The target is a transferase from Escherichia coli, possibly a single domain of it.

Target sequence: MLKRKIFRLQTRYIIDETAGEVVIGANTRICHGAVIQGPVVIGANCLIGNYAFIRPGTIISNGVKIGFATEIKNAVIEAEATIGPQCFIADSVVANQAYLGAQSTYQ

Starting nanobody, numbered sequentially along the chain: QVQLVESGGGLVQAGGSLRLSCTASGRTDGIRMNAWFRQAPGKEREFLATVSWSDGSTYYMDSVKGRFTISRDKGKNTVYLQMDSLKPEDTAVYYCTAAVIRSVVEIYWGQGTQVTVSS

This is the structural model for those sequences.
């Protein structure tokens, strides 16, 4: 029986404030590989999925879930919205409690 | 808790300029970011520009970059949108927003101000 060695890796994400401030609310989880480029506001109790790319001008309200590898720029994501994996959301408003399925493009 | 009131809209000829104002009142101490959006009849609300409250950094939609300028005056709790070289396709209701952070983020919207650009 082969024993598998489980490597414990520290969660790594990038906060880039060179173009503007990044604000992140309480209890928000930012998963490994996410990149956030300010100016950005992220509210409380959000989930920012692995390898998500949050670009400048984005405002994310409370309780928002952002899926794996989703890219968002210049957008307002209202409270409790769920955005699936591999989406592209630009220049728009995603309504309160909206659900966008995987690979959605919204602008 | 926060009220946003837009003003400065109106009728203007193509090529003209307008300056929109958005004044915040109430519990304004948590404002962190402001943005301008617009909505033309029958279209979805469109992002235009955002400004960070703390350091004044800005970001613009490509279609308005170079024509529109967002700025803020912290002393007056006011955000501005200077609109130059206006075109008929800029005709819309213009809305400001504020992201306010205390324990949670709250997003407030103004009532909107009409901008009409005649040819």
């Amino acid at each position: 029986m082969l024993k598998r060695k489980i490597f414990r890796l520290q969660t790594r994400y990038i906060i880039d404030e060179t173009a503007g401030e990044v604000v992140i609310g309480a209890n928000t989880r930012i998963c490994h590989g996410a990149v956030i480029q300010g100016p950005v506001v992220i509210g409380a109790n959000c989930l920012i999925g692995n390898y998500a790319f949050i670009r400048p001008g984005t405002i994310i309200s409370n309780g928002v879930k952002i899926g794996f590898a989703t890219e968002i720029k210049n957008a307002v994501i209202e409270a409790e919205a769920t955005i699936g994996p591999q989406c592209f959301i630009a220049d728009s408003v995603v309504a309160n409690q909206a659900y966008l399925g995987a690979q959605s493009t919204y602008q | 808790q926060v009220q946003l009131v837009e003003s400065g809209g109106g009728l203007v000829q193509a090529g003209g300029s307008l300056r929109l104002s958005c004044t915040a009142s109430g519990r304004t101490d948590g404002i962190r970011m402001n943005a301008w959006f617009r909505q033309a009849p029958g279209k979805e609300r469109e992002f235009l520009a955002t400004v960070s409250w703390s350091d004044g950094s800005t970001y613009y939609m490509d279609s308005v970059k170079g024509r529109f300028t967002i700025s803020r005056d912290k002393g007056k709790n006011t955000v501005y949108l200077q609109m130059d070289s206006l075109k008929p396709e800029d005709t819309a209701v213009y809305y400001c927003t504020a992201a306010v952070i205390r324990s949670v983020v709250e997003i407030y919207w103004g009532q909107g101000t009409q901008v009409t650009v005649s040819s």

Every structure and binding outcome here is a computed prediction, not a measurement.

The first step combines Ser52→Gly in the binder's CDR2 with Val105→Leu in CDR3. Ser52 only grazes target Glu21 and Pro39, while Val105 rests against target Val41, Gly43 and Ser61 and makes a backbone hydrogen bond to Asn62. The binder bearing both mutations is predicted to engage the target less tightly than the parent sequence, here the starting design. No reliable bound structure emerges, so either mutation could be responsible.

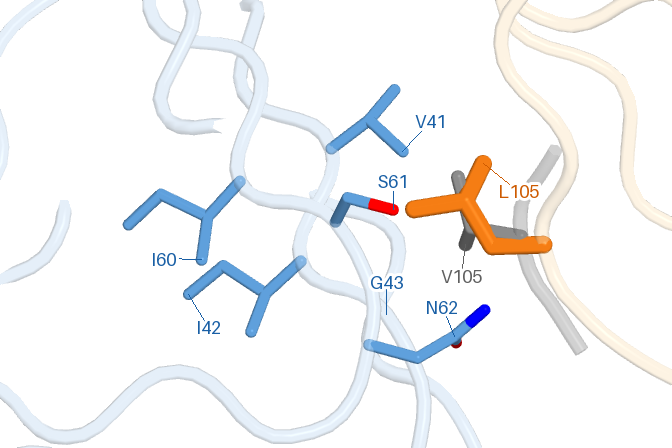
Val105→Leu, overlaid on the parent's pose near target Val41, Gly43, Ser61 and Asn62, with the old side chain gray, the new one orange and target residues blue. Each close-up shows one of several predicted models, with close polar atoms joined by dashes; a bond that most other predictions lack is treated as absent in the text.

The next step tries Ser54→Asp and Tyr59→Phe, both in CDR2. Ser54 hydrogen-bonds to target Glu21, and Tyr59 lies against target Pro56 and Asn74. The sequence containing them is expected to bind more loosely, and the parent is kept. The variant's placement is uncertain, but an aspartate beside Glu21 could bring charge repulsion.

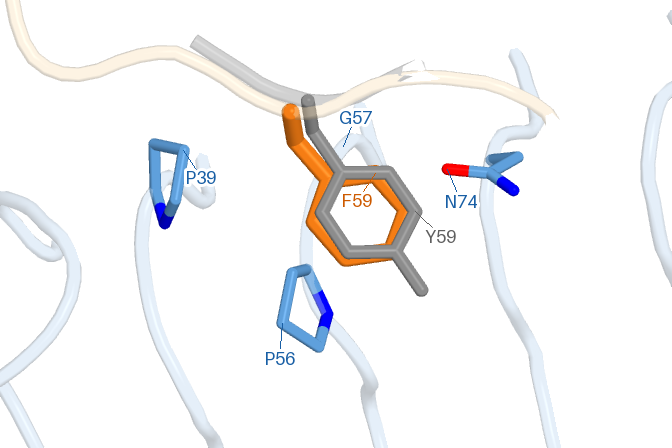
Tyr59→Phe near target Pro56 and Asn74.

Ser54→Thr is then paired with Ile107→Met in CDR3. Ser54 is again the partner of target Glu21, and Ile107 sits on target Ile59, Ser61 and Val76. Predicted affinity goes down, so neither mutation is carried forward. There is no dependable complex to inspect, though a flexible methionine may fit this largely nonpolar patch less well than a compact, branched isoleucine.

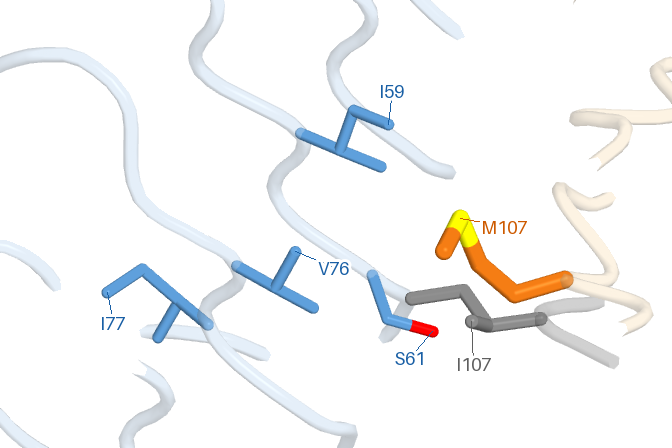
Ile107→Met near target Ile59, Ser61 and Val76.

The fourth step makes Asp55→Pro and Tyr59→Lys in CDR2. Asp55 is at the edge of contact with target Gly20 and Glu21, and Tyr59 covers target Pro56 and Asn74. With these mutations, predicted affinity rises sharply, and the variant becomes the parent sequence. Pro55 settles against target Gly20, while Lys59 keeps Pro56 but leaves Asn74. Nearby, binder Ser52 now packs against target Pro39, Ser57 hydrogen-bonds to the backbone of target Ala19, and Ser54 loses its original hydrogen bond to Glu21. The gain may come from the loop seating differently, with neither mutation's share isolated.

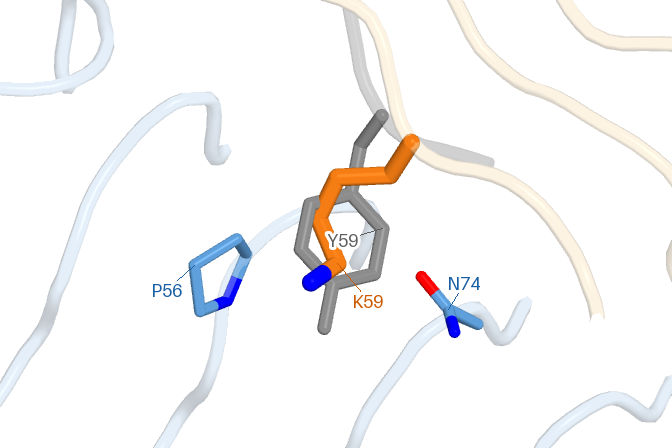
Tyr59→Lys near target Pro56 and Asn74.

From this parent come Pro55→Ile and Val105→Thr. Pro55 leans on target Gly20, and Val105 contacts target Val41 and Gly43, with its backbone bonded to Asn62. Once this variant is considered, binding is expected to decrease greatly, and the parent stands. The modelled binding mode is unreliable. Threonine has valine's shape but swaps a methyl for a hydroxyl, which may be unwelcome against target Val41.

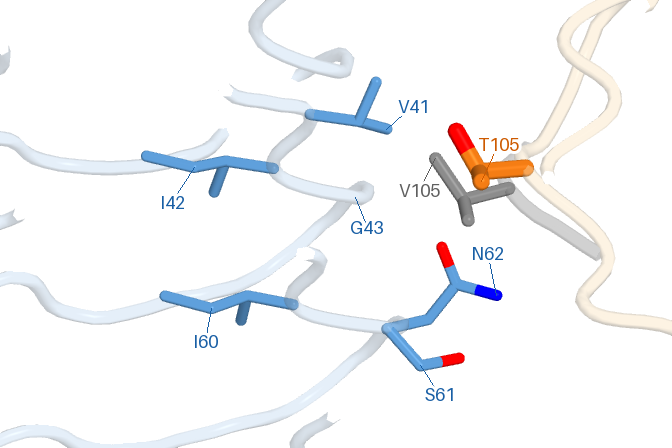
Val105→Thr, overlaid on the parent's pose near target Val41, Gly43 and Asn62.

The sixth step joins Met33→Val in CDR1 to Ser52→Trp. Met33 reaches across target Pro39, Val40, Val41, Gly57 and Ile59, and Ser52 also touches Pro39. The binder bearing this pair is predicted to engage the target far less tightly than the parent, which is retained. No trustworthy pose results. Valine may be too short to span methionine's patch, and tryptophan too bulky for the space serine occupies.

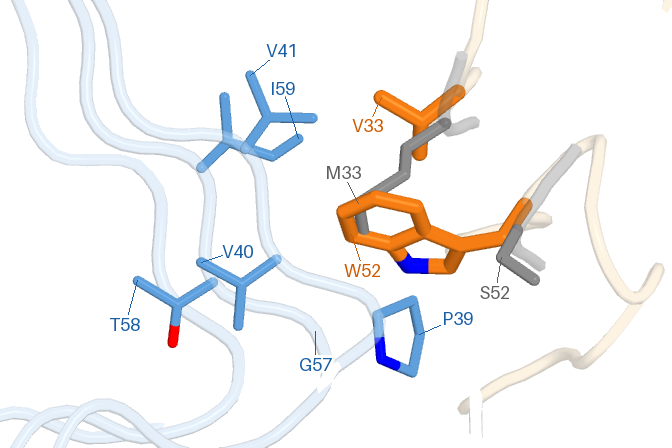
Met33→Val and Ser52→Trp near target Pro39, Val40, Val41, Gly57 and Ile59.

Next come Ser52→Asn and, in CDR3, Ile101→Leu. Ser52 adjoins target Pro39, and Ile101 rests on target Val23 and Val41. The sequence containing both is expected to bind much more loosely and is set aside. Its position on the target is unresolved. Leucine keeps the nonpolar character but moves the branch point, which could matter on a strand surface, and asparagine may fit position 52 poorly.

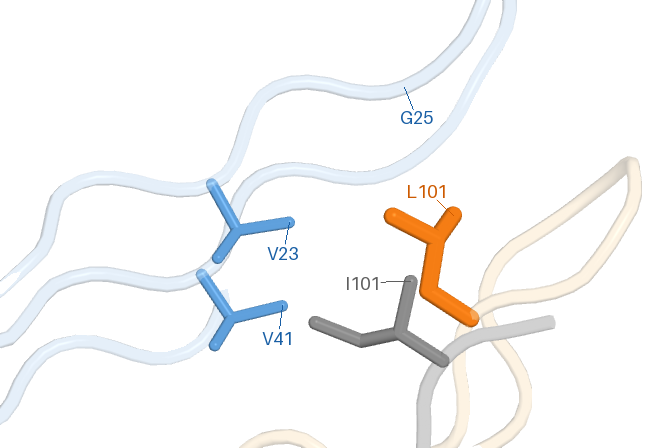
Ile101→Leu near target Val23 and Val41.

The eighth step makes Val105→Thr and Ile107→Leu in CDR3. Val105 meets target Val41, Gly43 and Asn62, while Ile107 meets target Ile59, Ser61 and Val76. The affinity prediction drops steeply, leaving the parent in place. Without a credible complex, the added polarity at 105 and the altered branching at 107 both remain suspects.

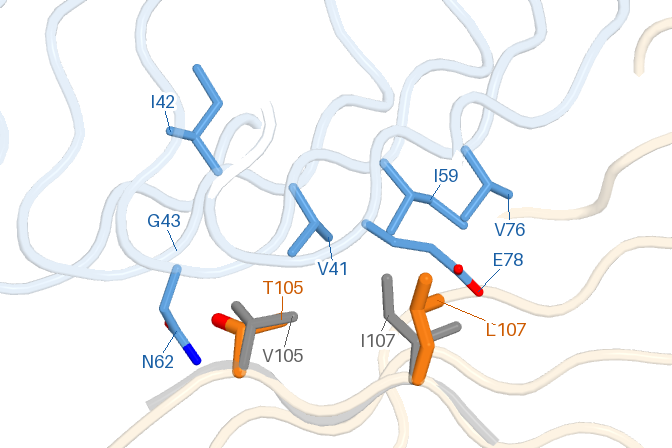
Val105→Thr and Ile107→Leu, overlaid on the parent's pose near target Val41, Gly43, Ile59 and Val76.

Arg32→Tyr in CDR1 then accompanies Thr50→His in CDR2. Arg32 forms a salt bridge with target Glu21, and Thr50 just brushes target Gly57. With these mutations, predicted affinity falls a long way, and both are discarded. The variant cannot be placed with confidence, but a neutral tyrosine cannot supply arginine's charge pairing, and histidine adds bulk close to the target.

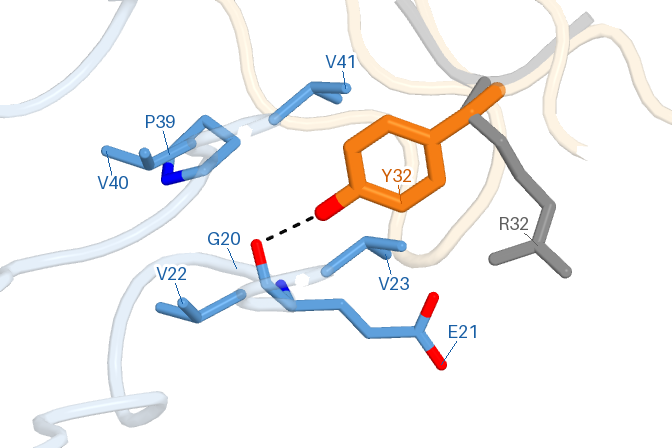
Arg32→Tyr near target Glu21, Val23 and Val41.

The tenth step couples Arg32→Tyr with Ser54→Tyr. Both parent residues address target Glu21, Arg32 through its salt bridge and Ser54 through a hydrogen bond between backbones. For this variant, binding is expected to decrease greatly, so the parent continues. Tyr32 hydrogen-bonds to Glu21 and packs against it and target Val23 and Val41, while Tyr54 also lies against Glu21. The added packing apparently does not make up for the lost charge pair and backbone bond.

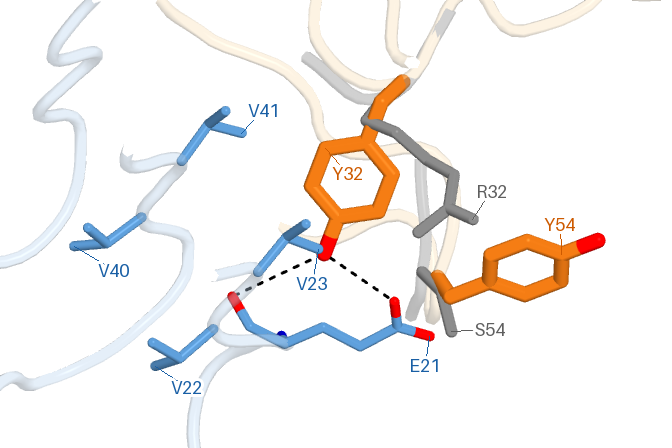
Arg32→Tyr and Ser54→Tyr near target Glu21, Val23 and Val41.

The following step makes Ser54→Asn and Pro55→Asp, restoring the starting residue at 55. In the parent, Ser54 bonds to the backbone of target Glu21 and Pro55 touches target Gly20. The binder bearing these mutations is predicted to engage the target more tightly and becomes the parent sequence. Asn54 hardly contacts Glu21, but Asp55 now hydrogen-bonds to its backbone. Binder Thr50 closes on target Gly57, and Val105 gains packing and a backbone hydrogen bond with target Ser61, while Ser52 releases target Pro39. The benefit may therefore be spread across the interface, and proline at 55 is evidently dispensable.

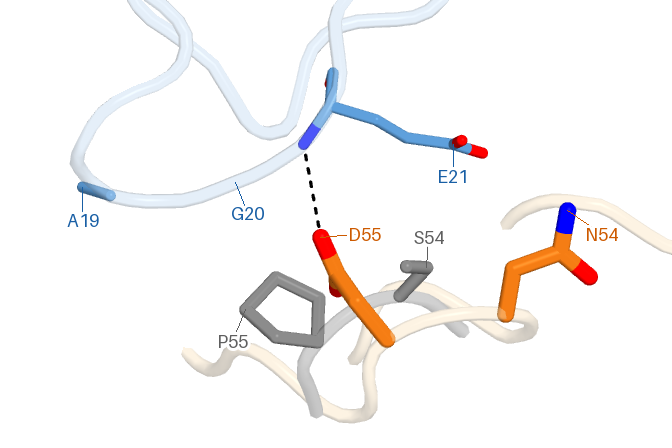
Ser54→Asn and Pro55→Asp near target Ala19, Gly20 and Glu21.

The twelfth step tries Ser57→Pro in CDR2 and Ser103→Thr in CDR3. Ser57 hydrogen-bonds to the backbone of target Ala19, and Ser103 skims target Ala44. The sequence containing them is expected to bind far more loosely and is not kept. Pro57 packs against target Ala19 and Gly20, while Thr103 makes no consistent contact. Proline has neither a hydroxyl nor a backbone NH to donate, so the lost hydrogen bond is a plausible cause.

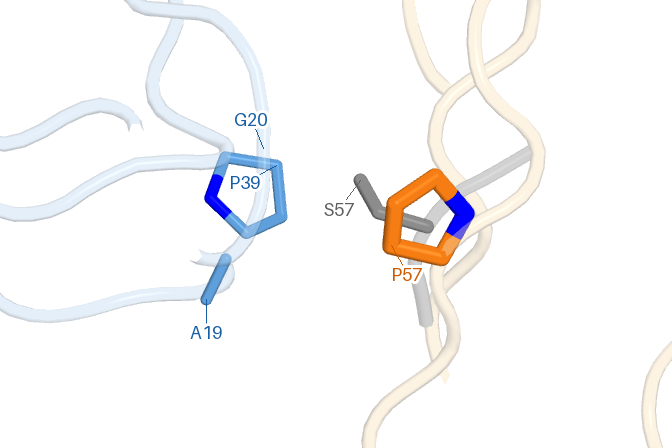
Ser57→Pro near target Ala19 and Gly20.

Arg32→Trp is next, together with Ile107→Met. Arg32 pairs with target Glu21 and touches Val23, and Ile107 covers target Ile59, Ser61 and Val76. Computed affinity is sharply down, and the parent is unchanged. No convincing complex forms in the model. The result fits earlier losses involving an aromatic ring at 32 or a different shape at 107, without separating the two.

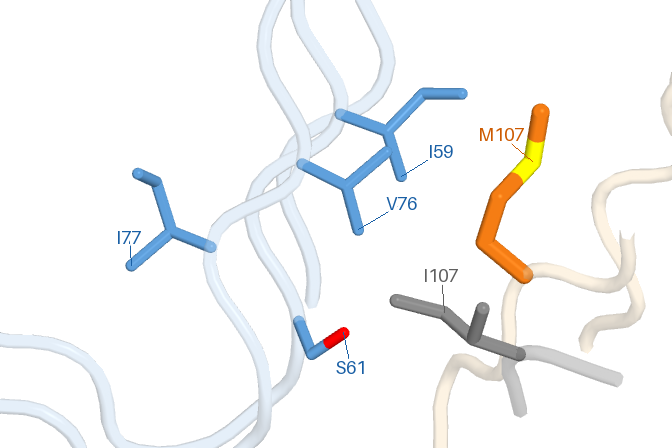
Ile107→Met near target Ile59, Ser61 and Val76.

The fourteenth step makes Val104→Asn and Val105→Leu in CDR3. Val104 lies against target Asn62. Val105 contacts target Val41, Gly43 and Ser61, with backbone hydrogen bonds to Ser61 and Asn62. With this pair, predicted affinity rises, and the variant becomes the parent sequence. Asn104 only grazes target Ala44 and Asn62. Leu105 keeps valine's packing partners and the bond to Asn62 but loses the bond to Ser61. The contacts do not explain the gain, though leucine may fill the site better and asparagine may suit an exposed position. Leu105 also appeared in the first step, so that loss may have come from Gly52 or from the different surrounding sequence.

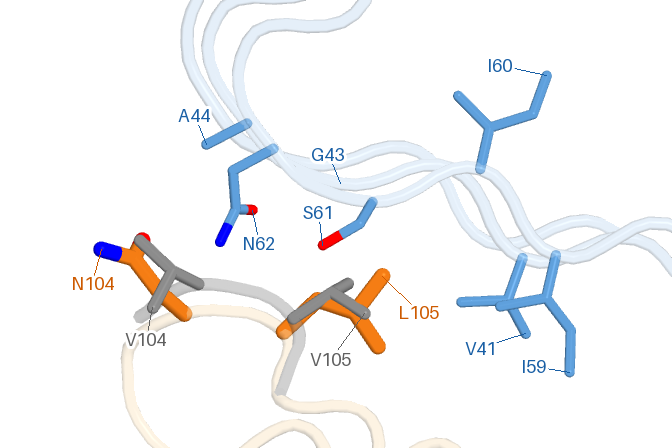
Val104→Asn and Val105→Leu near target Val41, Gly43, Ala44, Ser61 and Asn62.

Then come Asn54→Asp and Lys59→Leu. Asn54 is in marginal contact with target Glu21, and Lys59 rests on target Pro56. Once these mutations are included, binding is expected to decrease greatly, and the parent is retained. Leu59 still touches Pro56, but Asp54 puts a negative charge close to Glu21. Binder Asp55 loses its hydrogen bond to the Glu21 backbone and Met33 leaves target Val40, although Asn104 gains packing against target Asn62. Repulsion is a likely contributor, alongside any cost of removing the lysine.

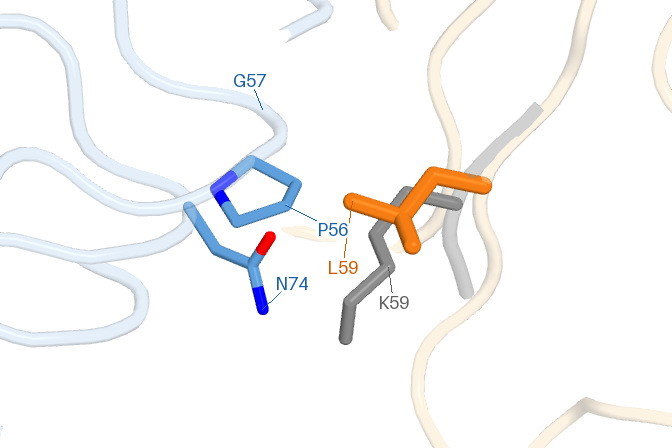
Lys59→Leu near target Pro56, Gly57 and Asn74.

The sixteenth step combines Asn54→Asp with Asn104→Arg. Asn54 lightly touches target Glu21, and Asn104 does the same at target Ala44 and Asn62. The binder bearing both is predicted to engage the target far less tightly than the parent, and neither is adopted. The pose is too uncertain to reveal arginine's role, but every variant with Asp54 has lost ground, consistent with repulsion from Glu21.

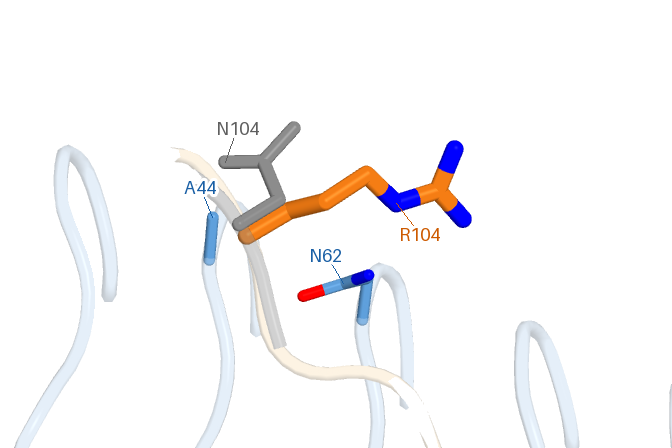
Asn104→Arg, overlaid on the parent's pose near target Ala44 and Asn62.

The best design overall is the one from the fourteenth step. It differs from the start by Ser54→Asn, Tyr59→Lys, Val104→Asn and Val105→Leu, has a confidently modelled interface, and is predicted to bind far more tightly.

Final sequence: QVQLVESGGGLVQAGGSLRLSCTASGRTDGIRMNAWFRQAPGKEREFLATVSWNDGSTKYMDSVKGRFTISRDKGKNTVYLQMDSLKPEDTAVYYCTAAVIRSNLEIYWGQGTQVTVSS

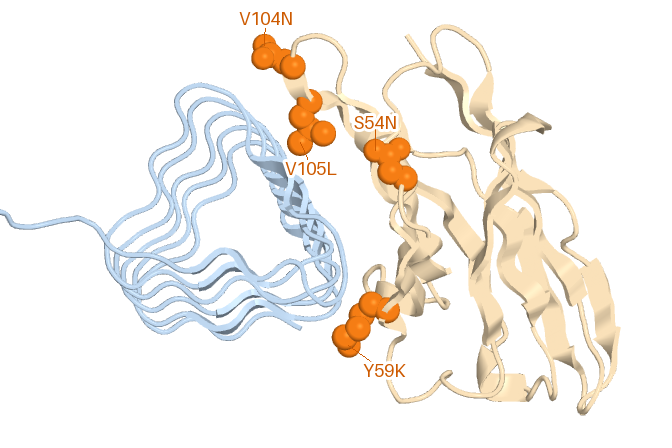
The whole final complex, with the target pale blue, the binder pale orange and side chains that differ from the start as orange spheres.

The predictions favor a binder that covers the target's nonpolar strand surface with well-fitted aliphatic side chains: Met33 across target Pro39, Val41 and Ile59, Ala99 on Ile59, Ile101 on Val23, Leu105 on Val41 and Gly43, and Ile107 on Ile59 and Val76. The binder's framework extends this cover, with Phe37, Arg45 and Trp109 around target Val93, Phe47 on target Asn74 and Asp91, and Trp109 hydrogen-bonded to target Glu78, though these positions were never varied.

At the rim, the predictions favor a positive Arg32 opposite target Glu21, a neutral Asn54, and short polar side chains at 55 and 57 that can hydrogen-bond to the target backbone at Glu21 and Ala19. They also favor keeping Ser52, with Lys59 beside target Pro56 and Asn104 at the edge of the site.

They disfavor a negative charge at binder position 54, aromatic replacements for Arg32, proline at 57, a hydroxyl at 105, and reshaping Met33, Ile101 or Ile107. Because every mutation arrived with a partner, these preferences are inferences from pairs, best supported where the same pattern recurs.